Designing a minibinder against phospholipase A2

The target is phospholipase A2 from Ditrysia.

Target sequence: MIKLFLLLVVLQSSHGWIINNLKSKILKRKFFAKGYDGVIDSKELADLRITLIYPGTKWCGAGNIADGYDDLGPEAEADMCCRDHDNCADYIPAGETKHNLTNKAFYSRLACYCDLQFRHCLREAKTKTANKIGTVYFDLLGTECYKEDYLITGCKKRGGWLNTKCVEYSFDDSSPPRHQWFDVPNYN

Starting binder sequence: QTFREMFKEMIELVERLPEDNREFFEEILLELYQAYENGGREFSEEGEEEFRKFMERLLAYLKEKLEQ

Every structure and every verdict on binding here comes from computation, not from experiment.

What does F24N+I28V+E31K, all in the binder's second helix, do to the starting design, our initial reference? Result: the candidate is far less likely to bind, by the model, and cannot be placed reliably. In the reference, binder Phe24 lies against target Tyr54, Lys132, Ile133 and Val136, binder Ile28 against Tyr54 and Val136, and binder Glu31 against Leu52. Shrinking two hydrophobic side chains could empty this greasy patch, but the charge reversal may matter too.

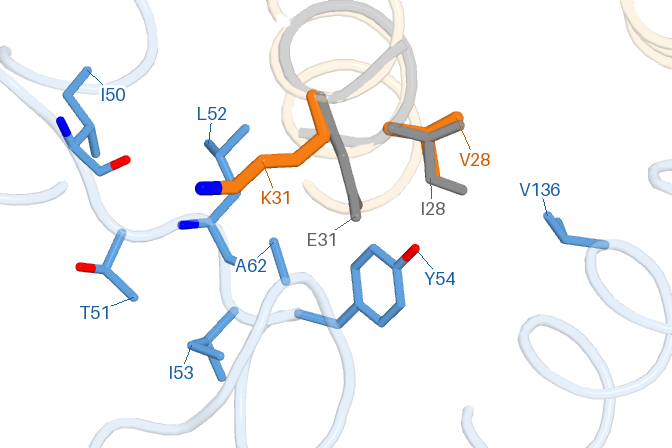
E31K and I28V, laid onto the earlier design's pose near target Leu52, Tyr54 and Val136, with old side chains gray, new ones orange and target residues blue. Only one of the repeated predictions is pictured each time, with dashes for its possible hydrogen bonds; the description keeps to bonds found in a majority of the models.

What happens with E31K+F51W+R57K? Result: this is computed to be strongly unfavorable, again with no dependable placement. In the reference's third helix, Phe51 touches target Phe106, and Arg57 hydrogen bonds to the backbone of target Leu140 and Leu141. Both candidates so far share E31K, which makes it a suspect, though its own effect is not isolated.

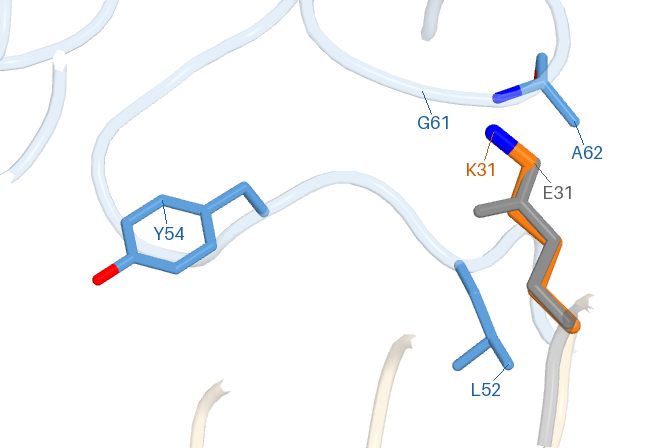
E31K beside target Leu52, Tyr54, Gly61 and Ala62.

How does L30R fare, in the middle of the second helix? Result: the modelled interface deteriorates. Binder Leu30 nestles among target Leu22, Lys23, Ile26 and Leu52, whereas arginine only grazes target Ser24. The binder repositions, and its first helix gives up contacts with target His15, Trp17 and Ile18 while finding Phe31 and Phe32. A charged group probably suits this largely hydrophobic pocket poorly.

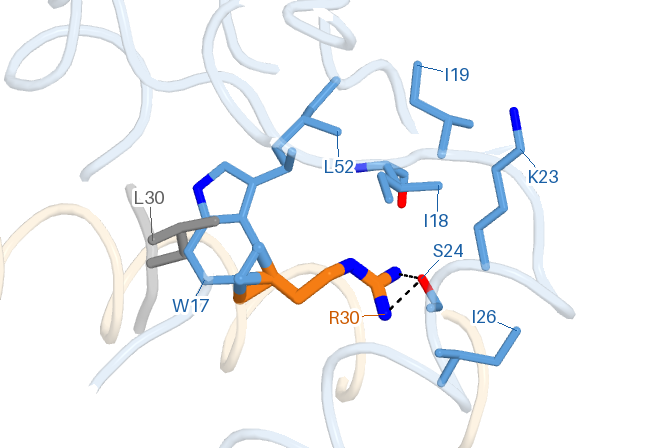
L30R with target Lys23, Ser24, Ile26 and Leu52.

And R57F, in the third helix? Result: by the model, binding becomes much less likely, and no trustworthy complex emerges. Binder Arg57 rests along target Leu140 and donates hydrogen bonds to the backbone nearby. A rigid, nonpolar ring may be a poor fit where a flexible, positively charged chain reaches exposed carbonyls.

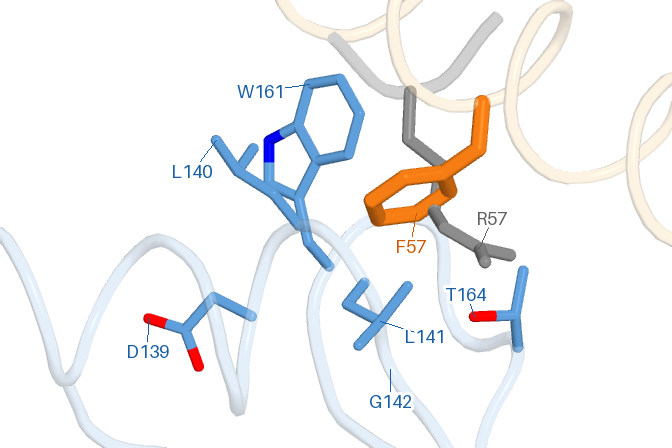
R57F near target Asp139, Leu140, Leu141 and Gly142.

What about G47Q, early in the third helix? Result: the modelled interface improves, and this candidate becomes the reference. Binder Gly47 scarcely reaches target Lys104. Glutamine lies against target Ala105 and hydrogen bonds to its backbone, while the main chains of binder Gln47 and target Lys104 also pair. The likely benefit is a side chain filling space beside this loop, and replacing glycine generally steadies a helix.

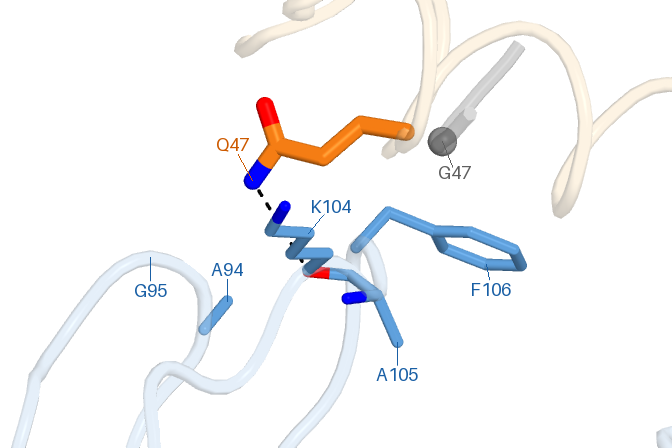
G47Q beside target Lys104, Ala105 and Phe106.

What follows from I11K+E27V+E50N, one replacement in each helix? Result: the combination is computed to be favorable and is carried forward as the reference. The binder settles differently on the target. Binder Ile11 touches target Trp17, Ile18 and Leu22, but Lys11 lies against Phe31 and Phe32 and hydrogen bonds to the backbone of Phe31 and Ala33. Binder Val27 trades glutamate's salt bridges with target Arg29 and Lys30 for hydrophobic contact with Leu52 and Tyr54. Binder Asn50 gives up a salt bridge with target Arg109, touches Ala105 and Phe106, and hydrogen bonds to the latter's backbone. No single replacement can take the credit, but losing salt bridges need not hurt a predicted interface.

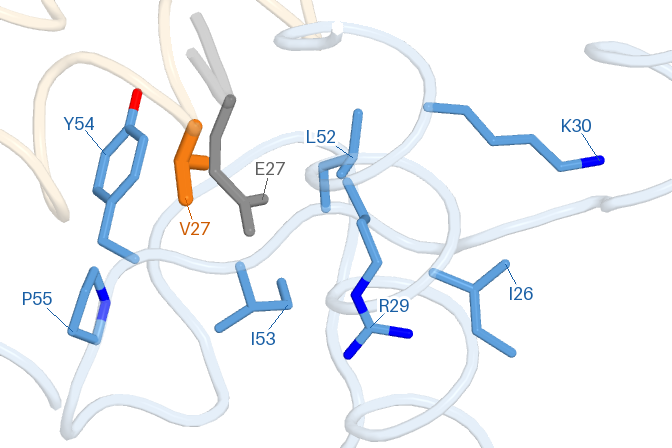
E27V with target Arg29, Lys30, Leu52 and Tyr54.

Does E26K+Y33H+N50Q make a difference? Result: the modelled interface holds about level, and the reference stays. Binder Lys26 loses glutamate's salt bridge with target Lys28 but still touches Phe32. Binder His33 preserves tyrosine's contact with target Phe31 and its hydrogen bond to the Ile40 backbone. Binder Gln50 stays against target Ala105 and Phe106 without asparagine's hydrogen bond. The lost polar links appear dispensable, at least in this combination.

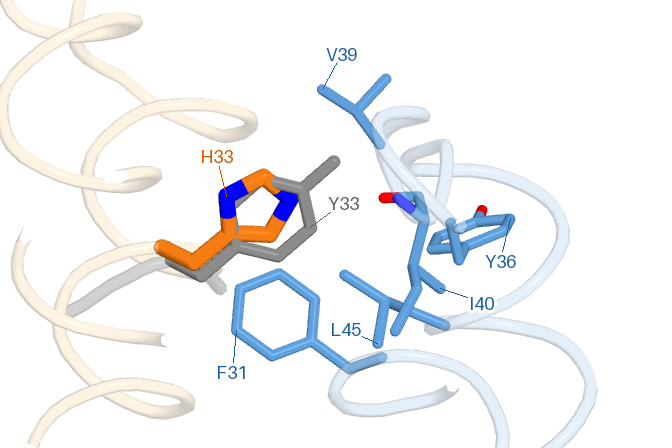
Y33H near target Phe31, Val39 and Ile40.

What does the shorter acid of E46D do at the start of the third helix? Result: the candidate is about as likely to bind, by the model, and is not adopted. Binder Glu46 already touches target Lys104, and aspartate adds a salt bridge. An exposed ion pair competes with water, which may explain why it earns so little.

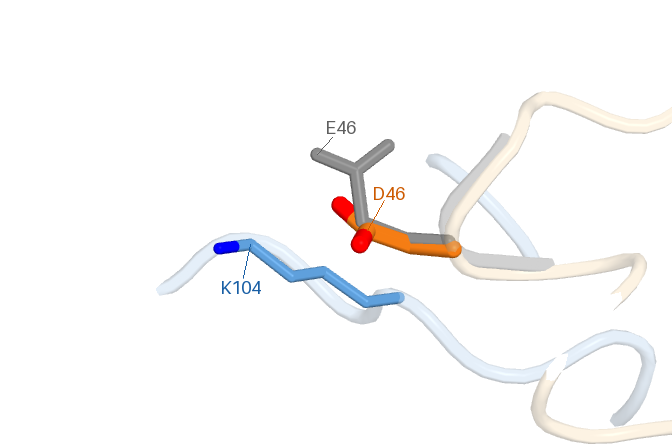
E46D beside target Lys104.

And the same shortening late in the second helix, E37D? Result: it is computed to be neutral, leaving the reference in place. Binder Glu37 only brushes target Ser42 and Leu45, while aspartate contacts both and hydrogen bonds to Ser42. Elsewhere, binder Lys11 loses its bond to target Ala33, so small gains and losses may cancel.

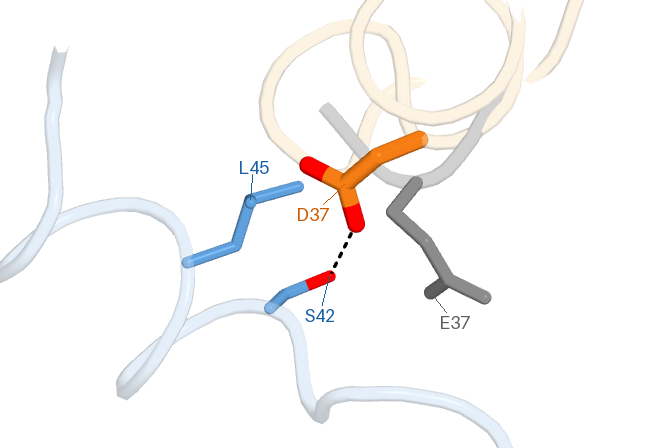
E37D with target Ser42 and Leu45.

What if Q47M puts a nonpolar chain in place of the glutamine? Result: the modelled interface is essentially unchanged, and Gln47 stays. Methionine lies against target Lys104 and Ala105 without glutamine's hydrogen bond to the Ala105 backbone. This suggests that occupying the space matters more than that bond.

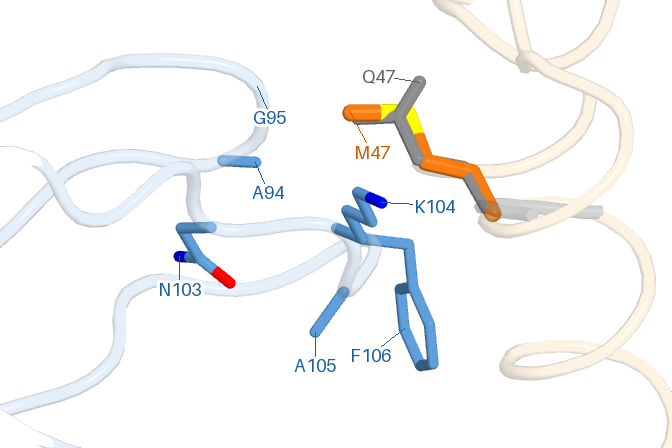
Q47M beside target Lys104, Ala105 and Phe106.

How does R4A+F24P+F51L turn out? Result: the modelled interface deteriorates sharply. Binder position 4 has no lasting target contact with either residue, and Leu51 still touches target Phe106 as phenylalanine does. Binder Pro24, however, keeps target Tyr54 while losing Lys132, Ile133 and Val136, and neighboring Phe25 and Ile28 also lose contacts. Proline removes the aromatic ring and can distort a helix, so it is the likeliest cause, though it is not tested alone.

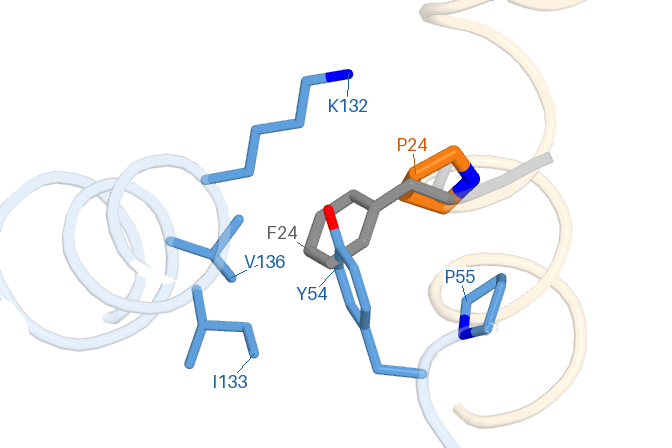
F24P among target Tyr54, Lys132, Ile133 and Val136.

What comes of E31Y, in the second helix? Result: by the model, binding is neither more nor less likely, and the reference stands. Binder Glu31 touches target Leu52, Gly61 and Ala62 and hydrogen bonds to Tyr54 and the Ala62 backbone. Tyrosine retains only the Ala62 contact. Glutamate's network therefore seems optional, although this does not show that lysine would be tolerated.

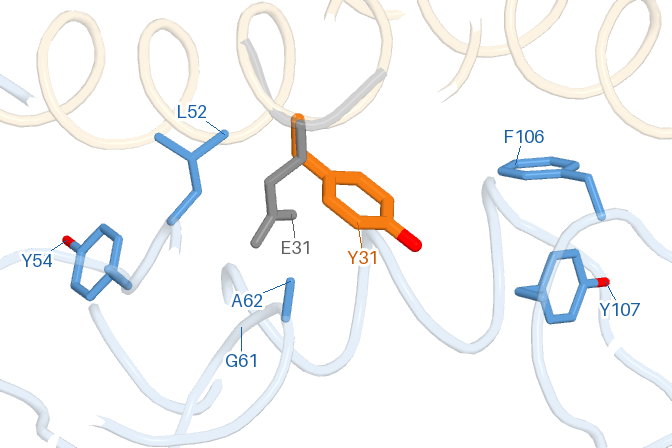
E31Y near target Leu52, Tyr54, Gly61 and Ala62.

Now, what about F24Y+E26G+E31V, all along the second helix? Result: the set is computed to be unfavorable. Binder Tyr24 keeps phenylalanine's partners and adds hydrogen bonds to the backbone of target Lys132 and Ile133. Binder Gly26 loses the salt bridge with target Lys28 and hardly reaches Phe32, and binder Val31 contacts only Leu52. Since other replacements at 26 and 31 are tolerated, a helix loosened by glycine and valine, or a hydroxyl buried in a hydrophobic pocket, could be responsible.

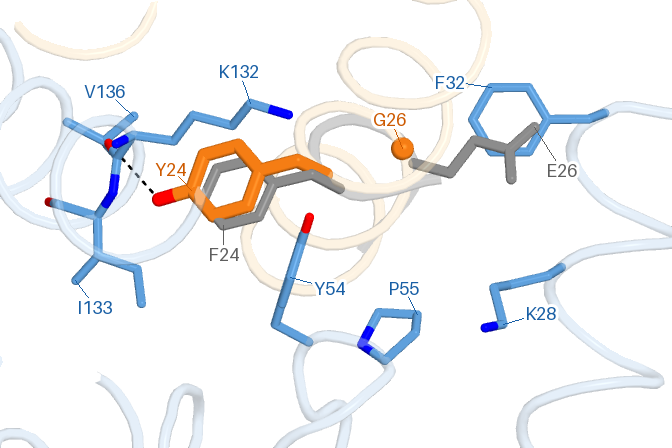
F24Y and E26G with target Lys28, Phe32, Tyr54, Lys132 and Ile133.

What does one more methyl group, V14I, do in the first helix? Result: the modelled interface neither improves nor deteriorates appreciably, so valine remains. Binder Val14 touches target Phe32, but isoleucine makes no consistent contact, and binder Glu15 also leaves that ring. These contacts look peripheral.

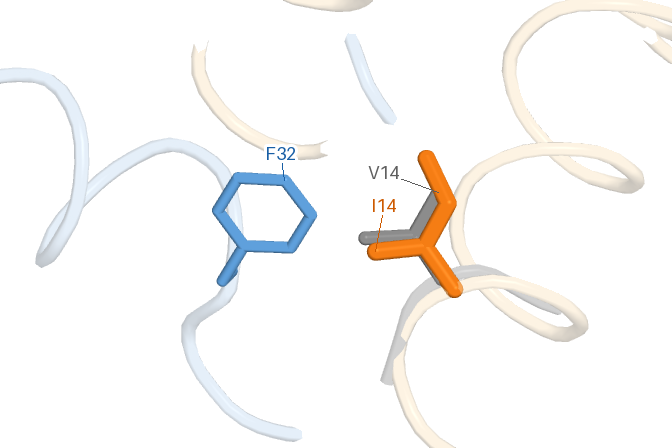
V14I beside target Phe32.

How does the binder take K8E+Y33E+E37V? Result: the change is computed to be roughly neutral and is not kept. Binder position 8 stays clear of the target, and Val37 loses glutamate's faint touch on target Ser42 and Leu45. Binder Glu33 still meets target Phe31 but drops tyrosine's contact and hydrogen bond with Ile40. This edge of the interface seems forgiving.

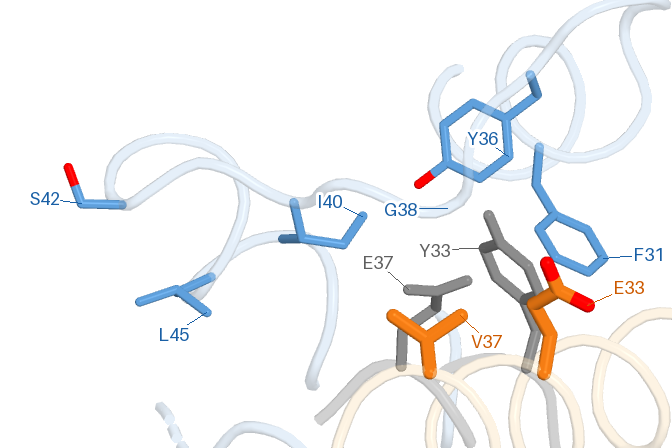
Y33E and E37V near target Phe31, Ile40, Ser42 and Leu45.

What is the effect of Q34S+N50H+R57K? Result: this candidate is about as likely to bind as the reference, by the model, and does not replace it. Binder Ser34 still touches target Leu45, His50 stays against target Ala105 and Phe106, and Lys57 remains along target Leu140. The backbone hydrogen bonds from binder positions 50 and 57 disappear. Arginine's bonds are thus not essential here, and the earlier trouble with phenylalanine may reflect shape or lost charge, although that trial used a different reference.

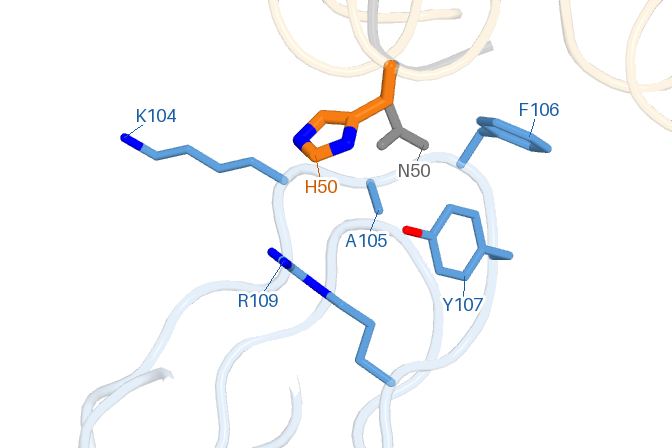
N50H beside target Ala105, Phe106 and Arg109.

Does N38Q, at the end of the second helix, change anything? Result: the modelled interface stays much the same, and so does the reference. Binder Asn38 skims target Ser42, while the longer glutamine reaches Leu45. A small added contact at the rim apparently counts for little.

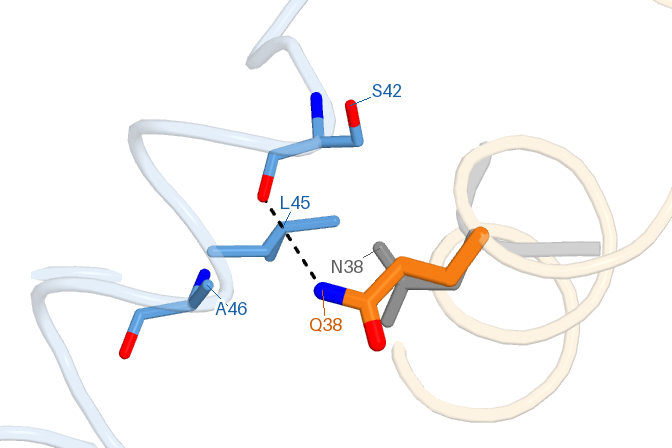
N38Q near target Ser42, Leu45 and Ala46.

What happens with L30I+L32F+Q34M in the second helix? Result: it is computed to be neither favorable nor unfavorable, and is not adopted. Binder Ile30 keeps leucine's contacts with target Lys28, Phe31, Phe32 and Leu52 but loses Leu27. Binder Phe32 adds target Leu141 to its Phe106 contact, and binder Met34 adds target Leu52 to Leu45. Meanwhile, binder Lys11 and Glu31 each lose a backbone hydrogen bond, which may offset the extra hydrophobic contact.

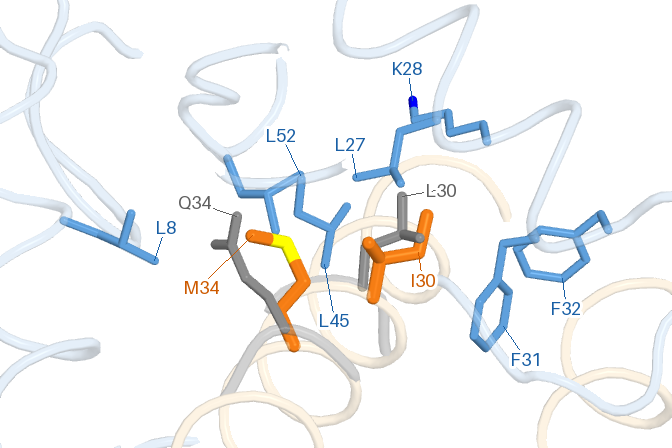
L30I and Q34M with target Leu27, Phe31, Phe32, Leu45 and Leu52.

The best design overall is the starting binder with I11K+E27V+G47Q+E50N. It is more likely to bind than the start, by the model, and its interface is predicted with confidence.

Final binder sequence: QTFREMFKEMKELVERLPEDNREFFEVILLELYQAYENGGREFSEEQEENFRKFMERLLAYLKEKLEQ

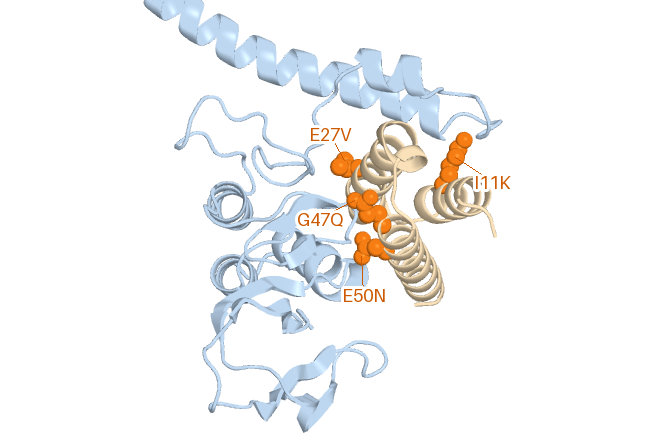
The whole final complex, with the target pale blue, the binder pale orange and side chains that differ from the start as orange spheres.

So what does this target want from a binder? The predictions favor a hydrophobic face on the second helix: phenylalanine at binder position 24 against target Tyr54, Ile133 and Val136, Val27 and Ile28 beside target Tyr54, and leucine or isoleucine at 30 among target Phe31, Phe32 and Leu52. On the third helix, they favor glutamine or methionine over glycine at 47, and arginine or lysine at 57 along target Leu140. Binder Phe51 and Phe54 cover target Phe106, with Phe54 and Tyr61 also meeting Leu140, though these last two positions are never varied. Lys11, Val27 and Asn50 are supported only as a group, and position 50 also accepts glutamine or histidine.

The predictions argue against arginine at binder position 30 and phenylalanine at 57. Less certainly, since these changes come only in combinations, they discourage replacing Phe24 or introducing glycine at 26 or lysine at 31. Extra contacts at the rim, at binder positions 37, 38 and 46, bring no clear computed gain.